# Fitting a minibinder to a nonpolar patch with acidic edges

The site on 50S ribosomal protein L33 from Pseudomonadota combines nonpolar helical surface with nearby carboxylates. A binder has to cover the greasy side chains without stripping water from polar groups and leaving them unpartnered.

Target sequence: MADKIVIMLLNLNLERPTTLGAPFFQATVAAVMDLEVEMYFAGDSAKLLIRGVAETIHPGTAHEKSVYSFMQDAHEAGCRFFACAGAMEEHGLTLDNAIPQLDGVHGGGTFIGEVIEDHVVTLTY

Starting minibinder, 64 residues: MTETQKEALLMALALMRQYFGDLFPLEEYQEIKSLIENDDRLTMLEAREIIAEVKRVYDRKRSQ

Co-folded model of the target and the binder:
């Protein structure tokens, strides 16, 4: 069984909220199975790391659970959140305006360095 | 625990049961499932520790 899952959030469309809960739910399941889970926020997905943004987005039709609540569940379960540095600059994400769950900032080479290891499984959204 | 957290824990437990098969007894699976579903005082961290213990015990048994 793999020990680590690395998730790249590249193509999330914040204008289609129904697609935004599943990556965090799946990350939560993996984390509670005691797998190491890292999520990289690239492109427009990095906007979710800005305080106040994910709170306004609801993937369910009843609007009872925000994307931020899914993110909180995943992080509480052990998932680590990393911003890709280019996406931070593009969207005005800073360490001062980020959600408290941001665990670090990484360049693109960090992702590749992790996913070439034999025990790592990757998911890209 | 939120309902979403319980769903994630129950899905994880079911996947562990499937992965380990008969090494992970049905009665133990059903006891843990009931605990996650019904014990209102169980925390996420405690439930994670239970699942982690299942993984450790039955990984060791698979390796023998």
């Amino acid at each position: 069984m793999a020990d680590k899952i690395v998730i790249m959030l590249l193509n999330l469309n914040l204008e289609r909220p129904t697609t935004l809960g599943a990556p965090f739910f799946q990350a939560t399941v993996a984390a509670v199975m005691d797998l190491e889970v890292e999520m990289y926020f690239a492109g427009d997905s990095a906007k979710l790391l800005i305080r106040g943004v994910a709170e306004t987005i609801h993937p369910g039709t009843a609007h009872e659970k925000s994307v931020y609540s899914f993110m909180q569940d995943a992080h509480e379960a052990g998932c680590r959140f990393f911003a890709c540095a280019g996406a931070m600059e593009e969207h005005g994400l800073t360490l001062d305006n980020a959600i408290p769950q941001l665990d670090g900032v990484h360049g693109g080479g960090t992702f590749i360095g992790e996913v070439i290891e034999d025990h790592v499984v990757t998911l890209t959204y | 625990m939120t309902e979403t957290q319980k769903e994630a824990l129950l899905m994880a437990l079911a996947l562990m049961r499937q992965y380990f098969g008969d090494l992970f007894p049905l009665e133990e699976y059903q006891e843990i499932k009931s605990l996650i579903e019904n014990d209102d005082r169980l925390t996420m961290l405690e439930a994670r520790e239970i699942i982690a213990e299942v993984k450790r015990v039955y990984d060791r048994k698979r390796s023998q």

Target residues are always marked as such; all others belong to the binder. Binder helix 1 runs across target F25, V29, V32 and M33, while helix 3 meets target V32, D34 and A77. All structures and effects on binding here come from computation, not from experiment. Each step modifies the incumbent, the best design so far.

## 1. Q5K+R48V

Q5K+R48V vs. the incumbent, in predicted binding: advantage to the incumbent. Q5 in helix 1 hydrogen-bonds to target E76, and R48 in helix 3 to the backbone of target A77. Valine's side chain cannot make such a bond, but the variant has no reliable placement, and neither edit can be blamed alone.

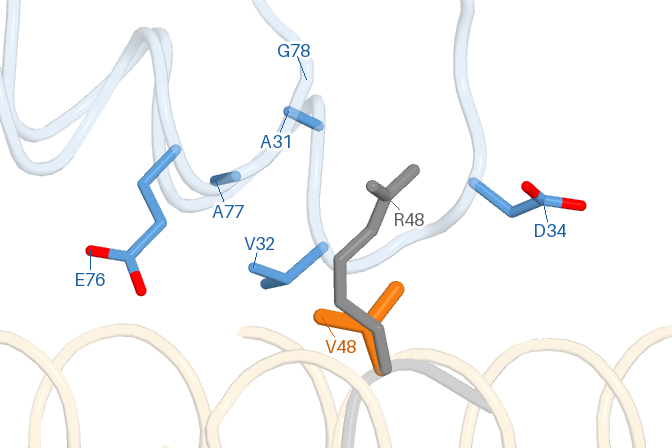
R48V overlaid on the earlier pose near target V32 and A77, with the old side chain gray, the new orange and target residues blue. Throughout, dashed lines are the polar contacts of just the one model drawn; the description keeps to bonds found in a majority of the models.

## 2. R48F

R48F may make the binder less potent than the incumbent, the prediction suggests. Phenylalanine could in principle cover target V32 as arginine does, but it has no donor for the backbone of target A77. That may be why no convincing complex emerges.

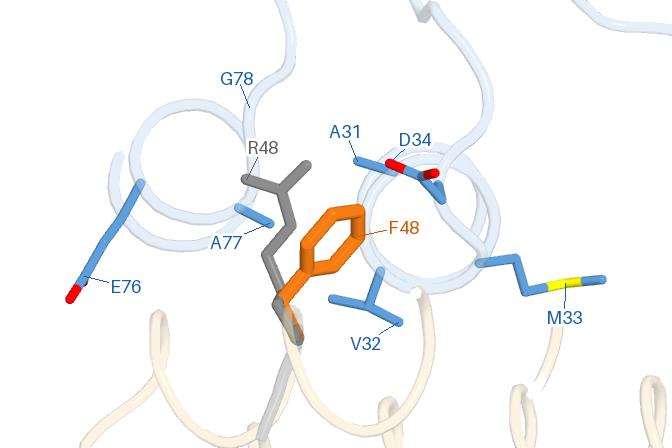
R48F overlaid on the earlier pose, near target V32, D34 and A77.

## 3. L9S

The verdict on L9S: it is predicted to bind far better. L9 in helix 1 rests against target V32, which serine only grazes. A12 shifts from target M33 to target V32, T2 settles against target D73, and M44 reaches target E76. The smaller residue plausibly lets its neighbors seat better. L9S is carried forward.

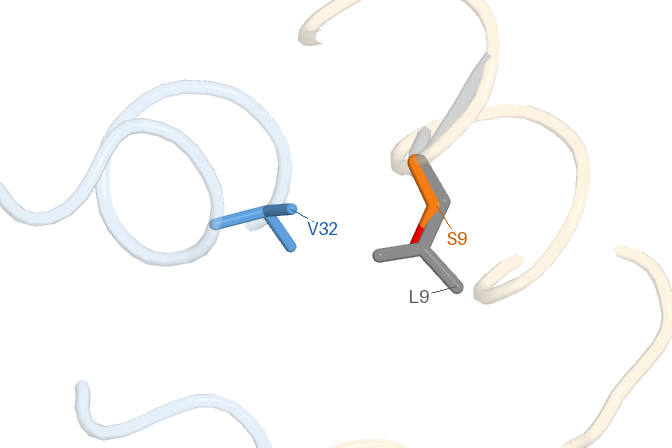
L9S beside target V32.

## 4. L15F+A52Y

In the L15F+A52Y variant, the modelled interaction is greatly weakened. F15 keeps leucine's contact with target M33. On helix 3, Y52 reaches target V32 and bonds to the backbone of target A31, while R48 loses its hold on that residue. Tyrosine may be displacing arginine, at a cost that a new salt bridge from K55 to target D34 does not cover, though the edits are not separated.

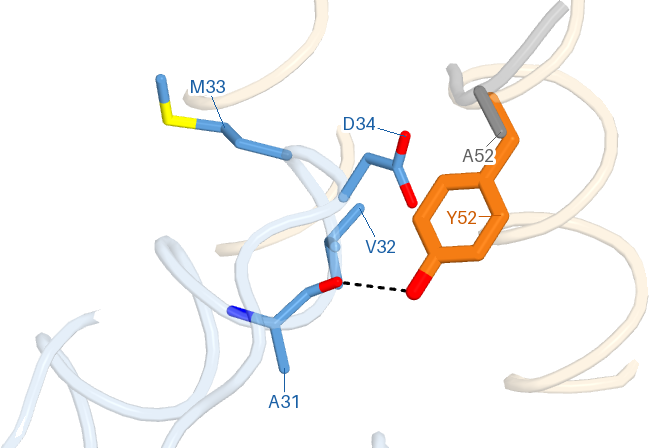
A52Y among target A31, V32, M33 and D34.

## 5. I51F+K55E

I51F+K55E vs. the incumbent: a large computed advantage to the incumbent. On helix 3, I51 touches target V32, and K55 bonds to the backbone of target M33 and D34. The variant cannot be placed with confidence. Ring bulk, repulsion between glutamate and target D34, or both could be responsible.

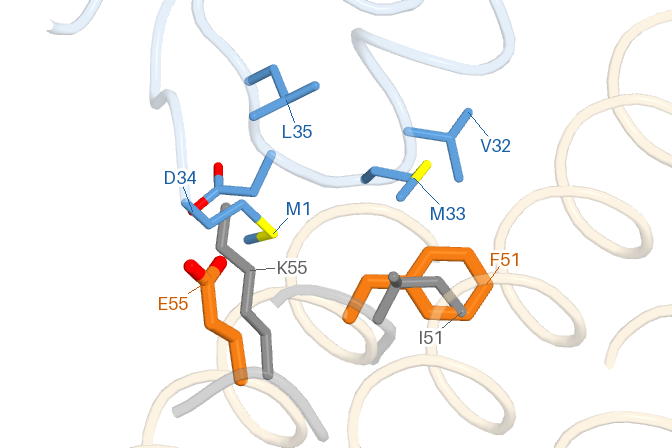
I51F+K55E near target M1, V32, M33 and D34.

## 6. R48F

R48F, now alongside S9, is predicted to render the binder far less potent. In this incumbent, R48 bonds to the backbone of target A31 and A77 and forms a salt bridge with target D34. F48 lies against target V32 and D34 with none of those polar links, suggesting that packing cannot replace them.

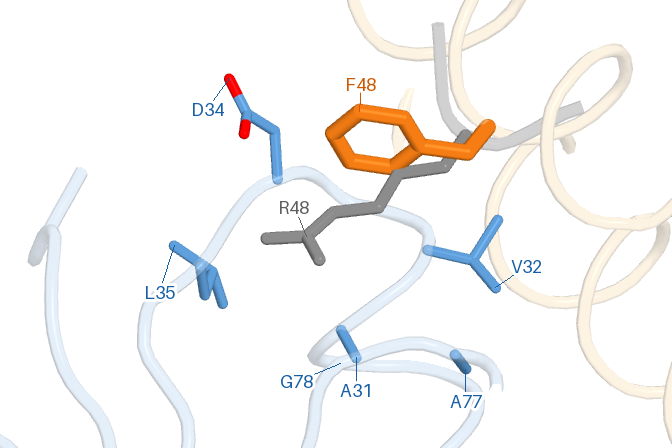
R48F among target A31, V32, D34 and A77.

## 7. K55I

The forecast for K55I: it binds far worse. Lysine touches target M1 and donates hydrogen bonds to the backbone of target M33 and D34. Isoleucine has neither the reach nor the amine, a likely reason that its binding geometry remains uncertain.

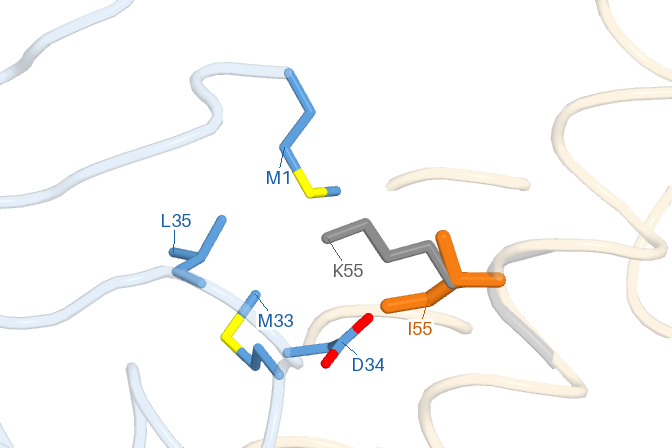
K55I overlaid on the earlier pose, near target M1, M33 and D34.

## 8. A12M

With A12M, the predicted interaction is sharply weakened. The methyl group of A12 sits directly against target V32. The variant yields no dependable arrangement, perhaps because a long side chain holds helix 1 away from the surface.

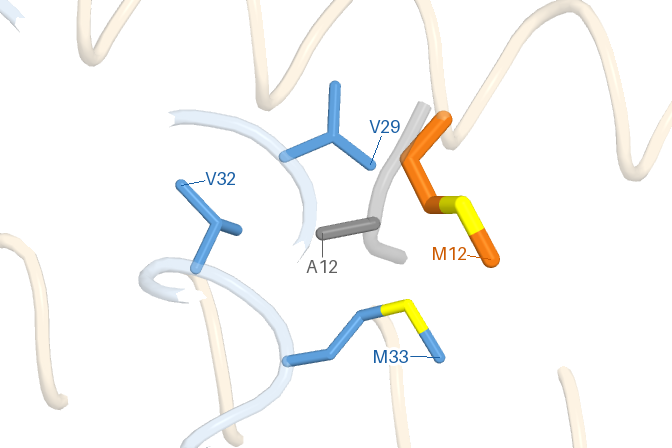
A12M facing target V29, V32 and M33.

## 9. Q5H+A12L

Q5H+A12L vs. the incumbent, in modelled binding: the incumbent by a wide margin. Histidine may miss glutamine's hydrogen bond to target E76, and leucine may crowd target V32 where alanine fits. With paired edits and no trustworthy structure, the cause stays open.

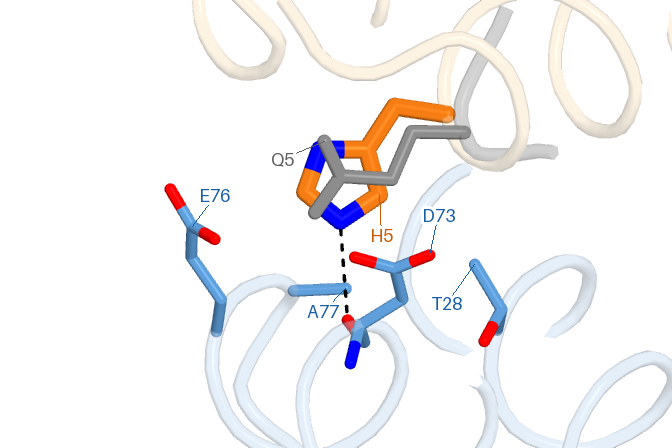
Q5H near target D73, E76 and A77.

## 10. A52H

A52H is expected to leave the binder less potent than the incumbent. Alanine simply touches target D34, and histidine adds a hydrogen bond to it. However, K55 loses target M1 and its bond to the backbone of target D34, while R48 no longer packs against target A31. The new bond seems not to repay the disturbance.

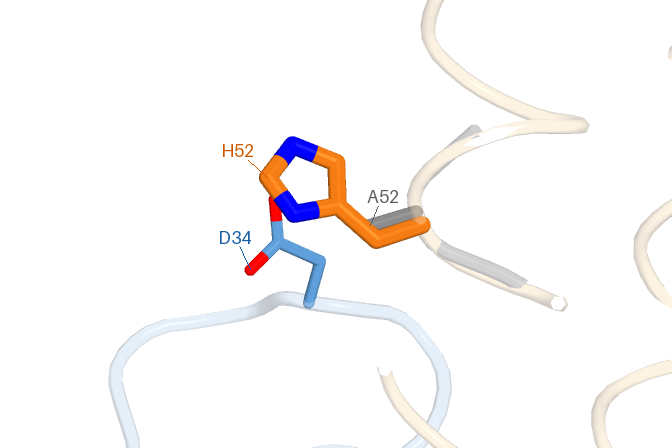
A52H beside target D34.

## 11. R48A

The reading on R48A: it is computed to bind far worse. A methyl group cannot supply arginine's salt bridge to target D34 or its bonds to the backbone of target A31 and A77. No credible binding mode remains, consistent with R48 being an anchor.

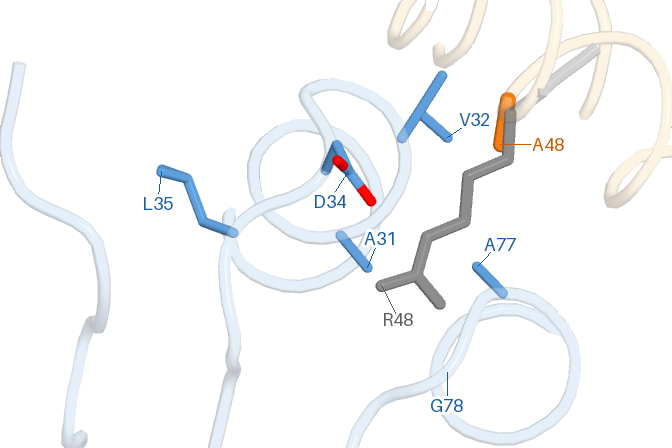
R48A overlaid on the earlier pose, near target A31, D34 and A77.

## 12. M44V

In the M44V variant, the predicted interaction is greatly strengthened. Valine gives up methionine's contact with target V32 but keeps target E76 and A77. L45 now meets target A77, R48 packs against target D34, and A12 regains target M33. The compact side chain probably lets helix 3 settle more snugly. M44V joins L9S in the incumbent.

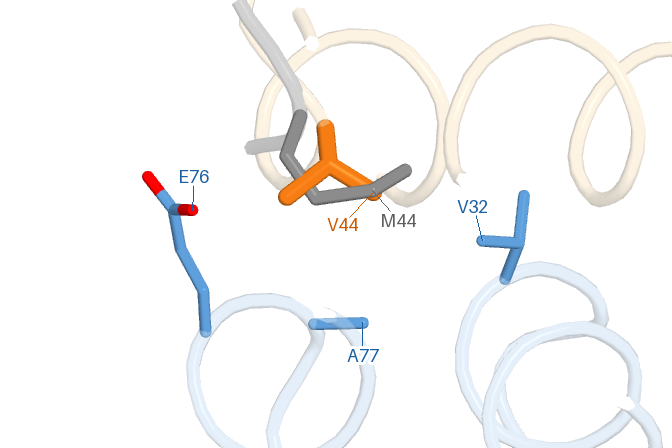
M44V near target V32, E76 and A77.

## 13. S9L

S9L vs. the incumbent, in computed binding: a large advantage to the incumbent. Restoring leucine restores packing against target V32, but I51 loses its contact with that same residue. As in step 3, bulk at position 9 appears to hinder the fit of other side chains.

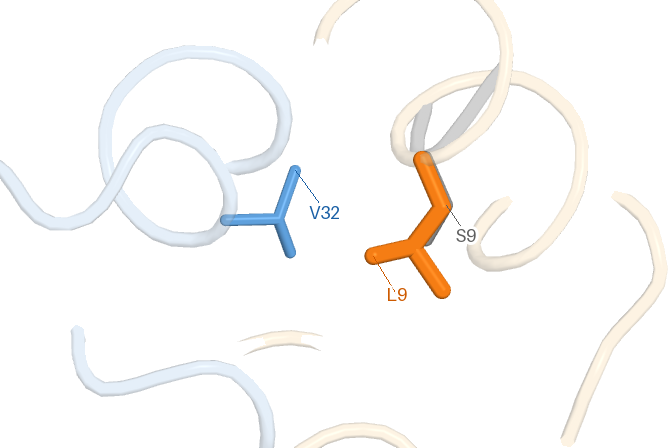
S9L beside target V32.

## 14. R48M+A52H

R48M+A52H is predicted to render the binder much less potent. M48 touches target V32 and A77 but lacks arginine's polar links, and V44 and L45 both lose target A77. H52 bonds to target D34 and the backbone of target A31, V32 and D34, evidently without rescuing the pair. Either edit may contribute to the loss.

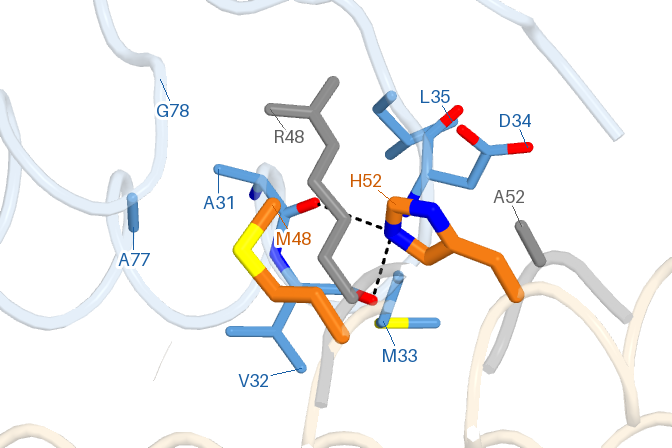
R48M+A52H among target A31, V32, D34 and A77.

## 15. E7D

The verdict on E7D: predicted binding is about the same. Both acidic side chains lean on target F25 from helix 1, so the extra methylene of glutamate seems unimportant. The incumbent keeps E7.

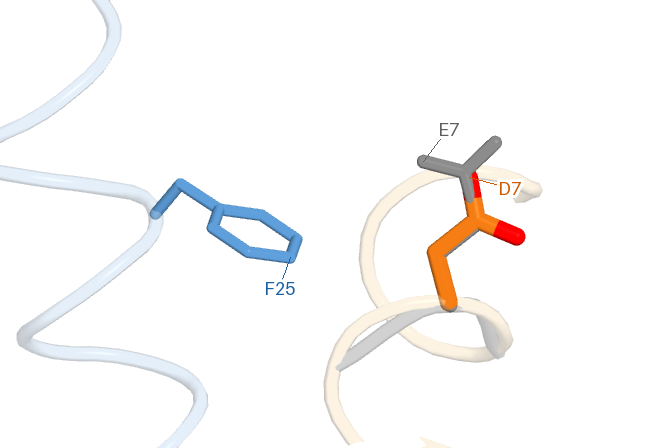
E7D beside target F25.

## 16. I51Y

With I51Y, the computed interaction is severely weakened. Tyrosine touches target V32 and M33 just as isoleucine does, while M16 loses target M1. The contacts hardly explain so large a drop, though a rigid ring may fit poorly here.

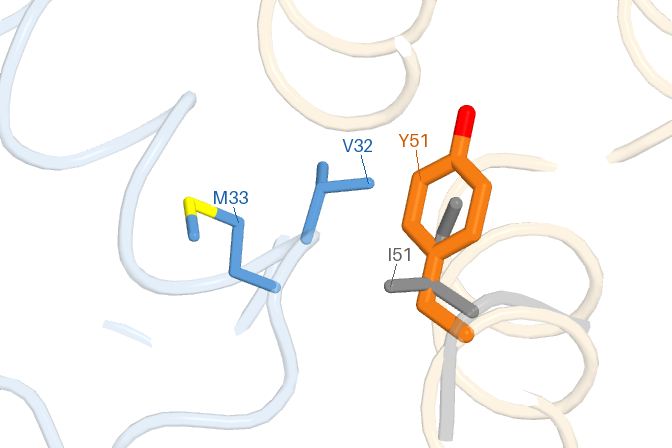
I51Y against target V32 and M33.

## 17. A12I

A12I vs. the incumbent: predicted binding strongly favors the incumbent. Isoleucine adds target V29 to alanine's contacts with target V32 and M33. Along helix 1, however, L15 loses target M33, M16 loses target M1, and T4 loses its hydrogen bond to target K65. The larger residue likely acts as a wedge, in keeping with steps 8 and 9.

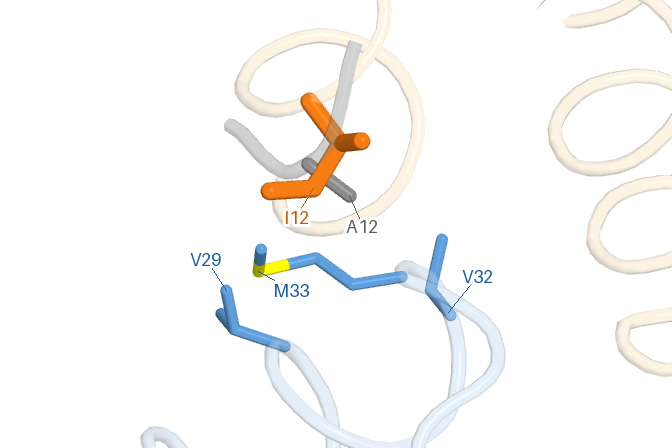
A12I facing target V29, V32 and M33.

## 18. M16Y+I51M

M16Y+I51M may render the binder more potent, according to the prediction. Y16 retains contact with target M1 and M33 and adds a hydrogen bond to the latter's backbone. K55 gives up its own bond to that backbone and gains a salt bridge with target D34. Flexible M51 still covers target V32 and M33. The exchange of polar partners could explain the gain, but neither edit is tested alone. Both are carried forward.

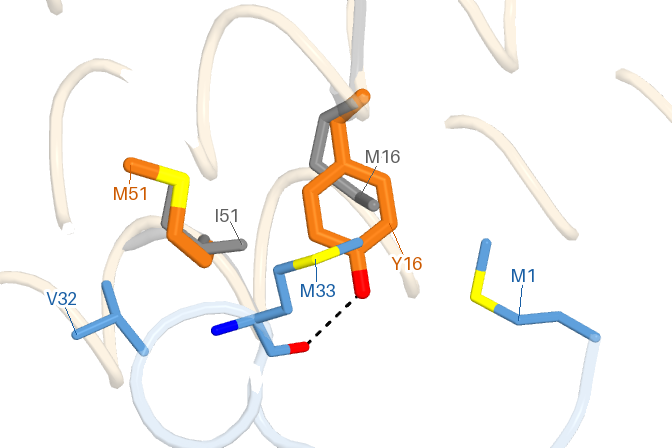
M16Y+I51M near target M1, V32 and M33.

## 19. Q5R

The forecast for Q5R: it binds worse. Glutamine bonds to target E76 and the backbone of target D73. Arginine trades these bonds for a salt bridge with target D73, and T2 loses its hold on that aspartate. Matching the charge apparently costs more than it returns.

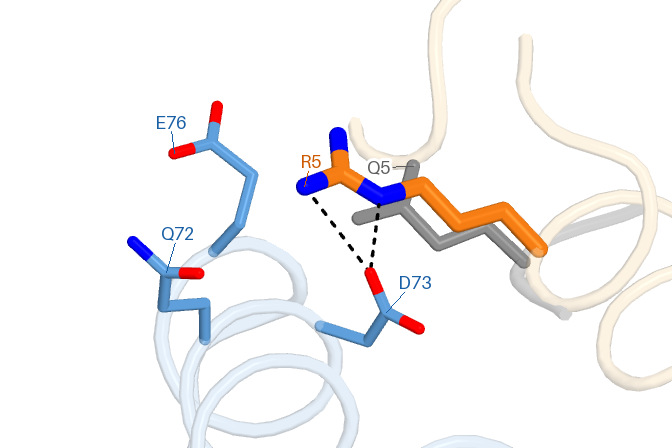
Q5R near target Q72, D73 and E76.

## What this target wants

The best design is L9S+M16Y+M44V+I51M. It has a confidently modelled interface and is predicted to bind far better than the start.

Final sequence: MTETQKEASLMALALYRQYFGDLFPLEEYQEIKSLIENDDRLTVLEAREIMAEVKRVYDRKRSQ

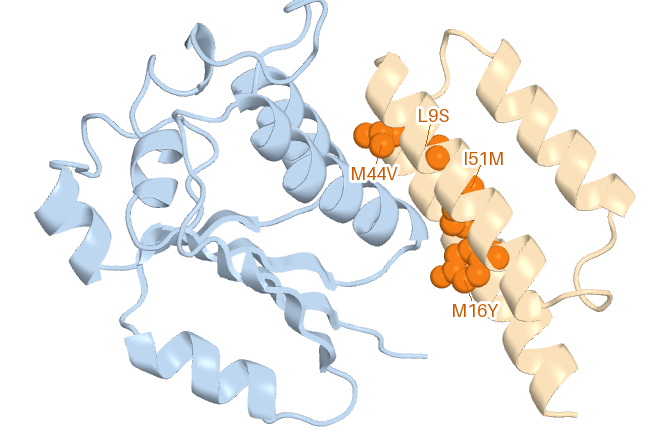
The final complex, with the target pale blue, the binder pale orange and side chains that differ from the start as orange spheres.

The predictions favor a close fit around target V32 and M33, with small residues at binder positions 9 and 12 and a compact valine at 44 beside target E76 and A77. A8, M11 and L15 extend the nonpolar cover along helix 1. Tyrosine at 16 and methionine at 51 are favored as a pair, and position 7 accepts either acid.

They also favor long, positively charged donors at 48 and 55, where arginine and lysine engage target D34 and the nearby backbone. At the other acidic edge, T2 and Q5 pair with target D73 and E76.

The changes to avoid, on these predictions, are bulk at 9, 12 or 52, aromatic rings at 51, nonpolar replacements at 48 or 55, and arginine at 5. An added contact here often comes at the expense of a neighbor's, so each edit is best judged across the whole interface.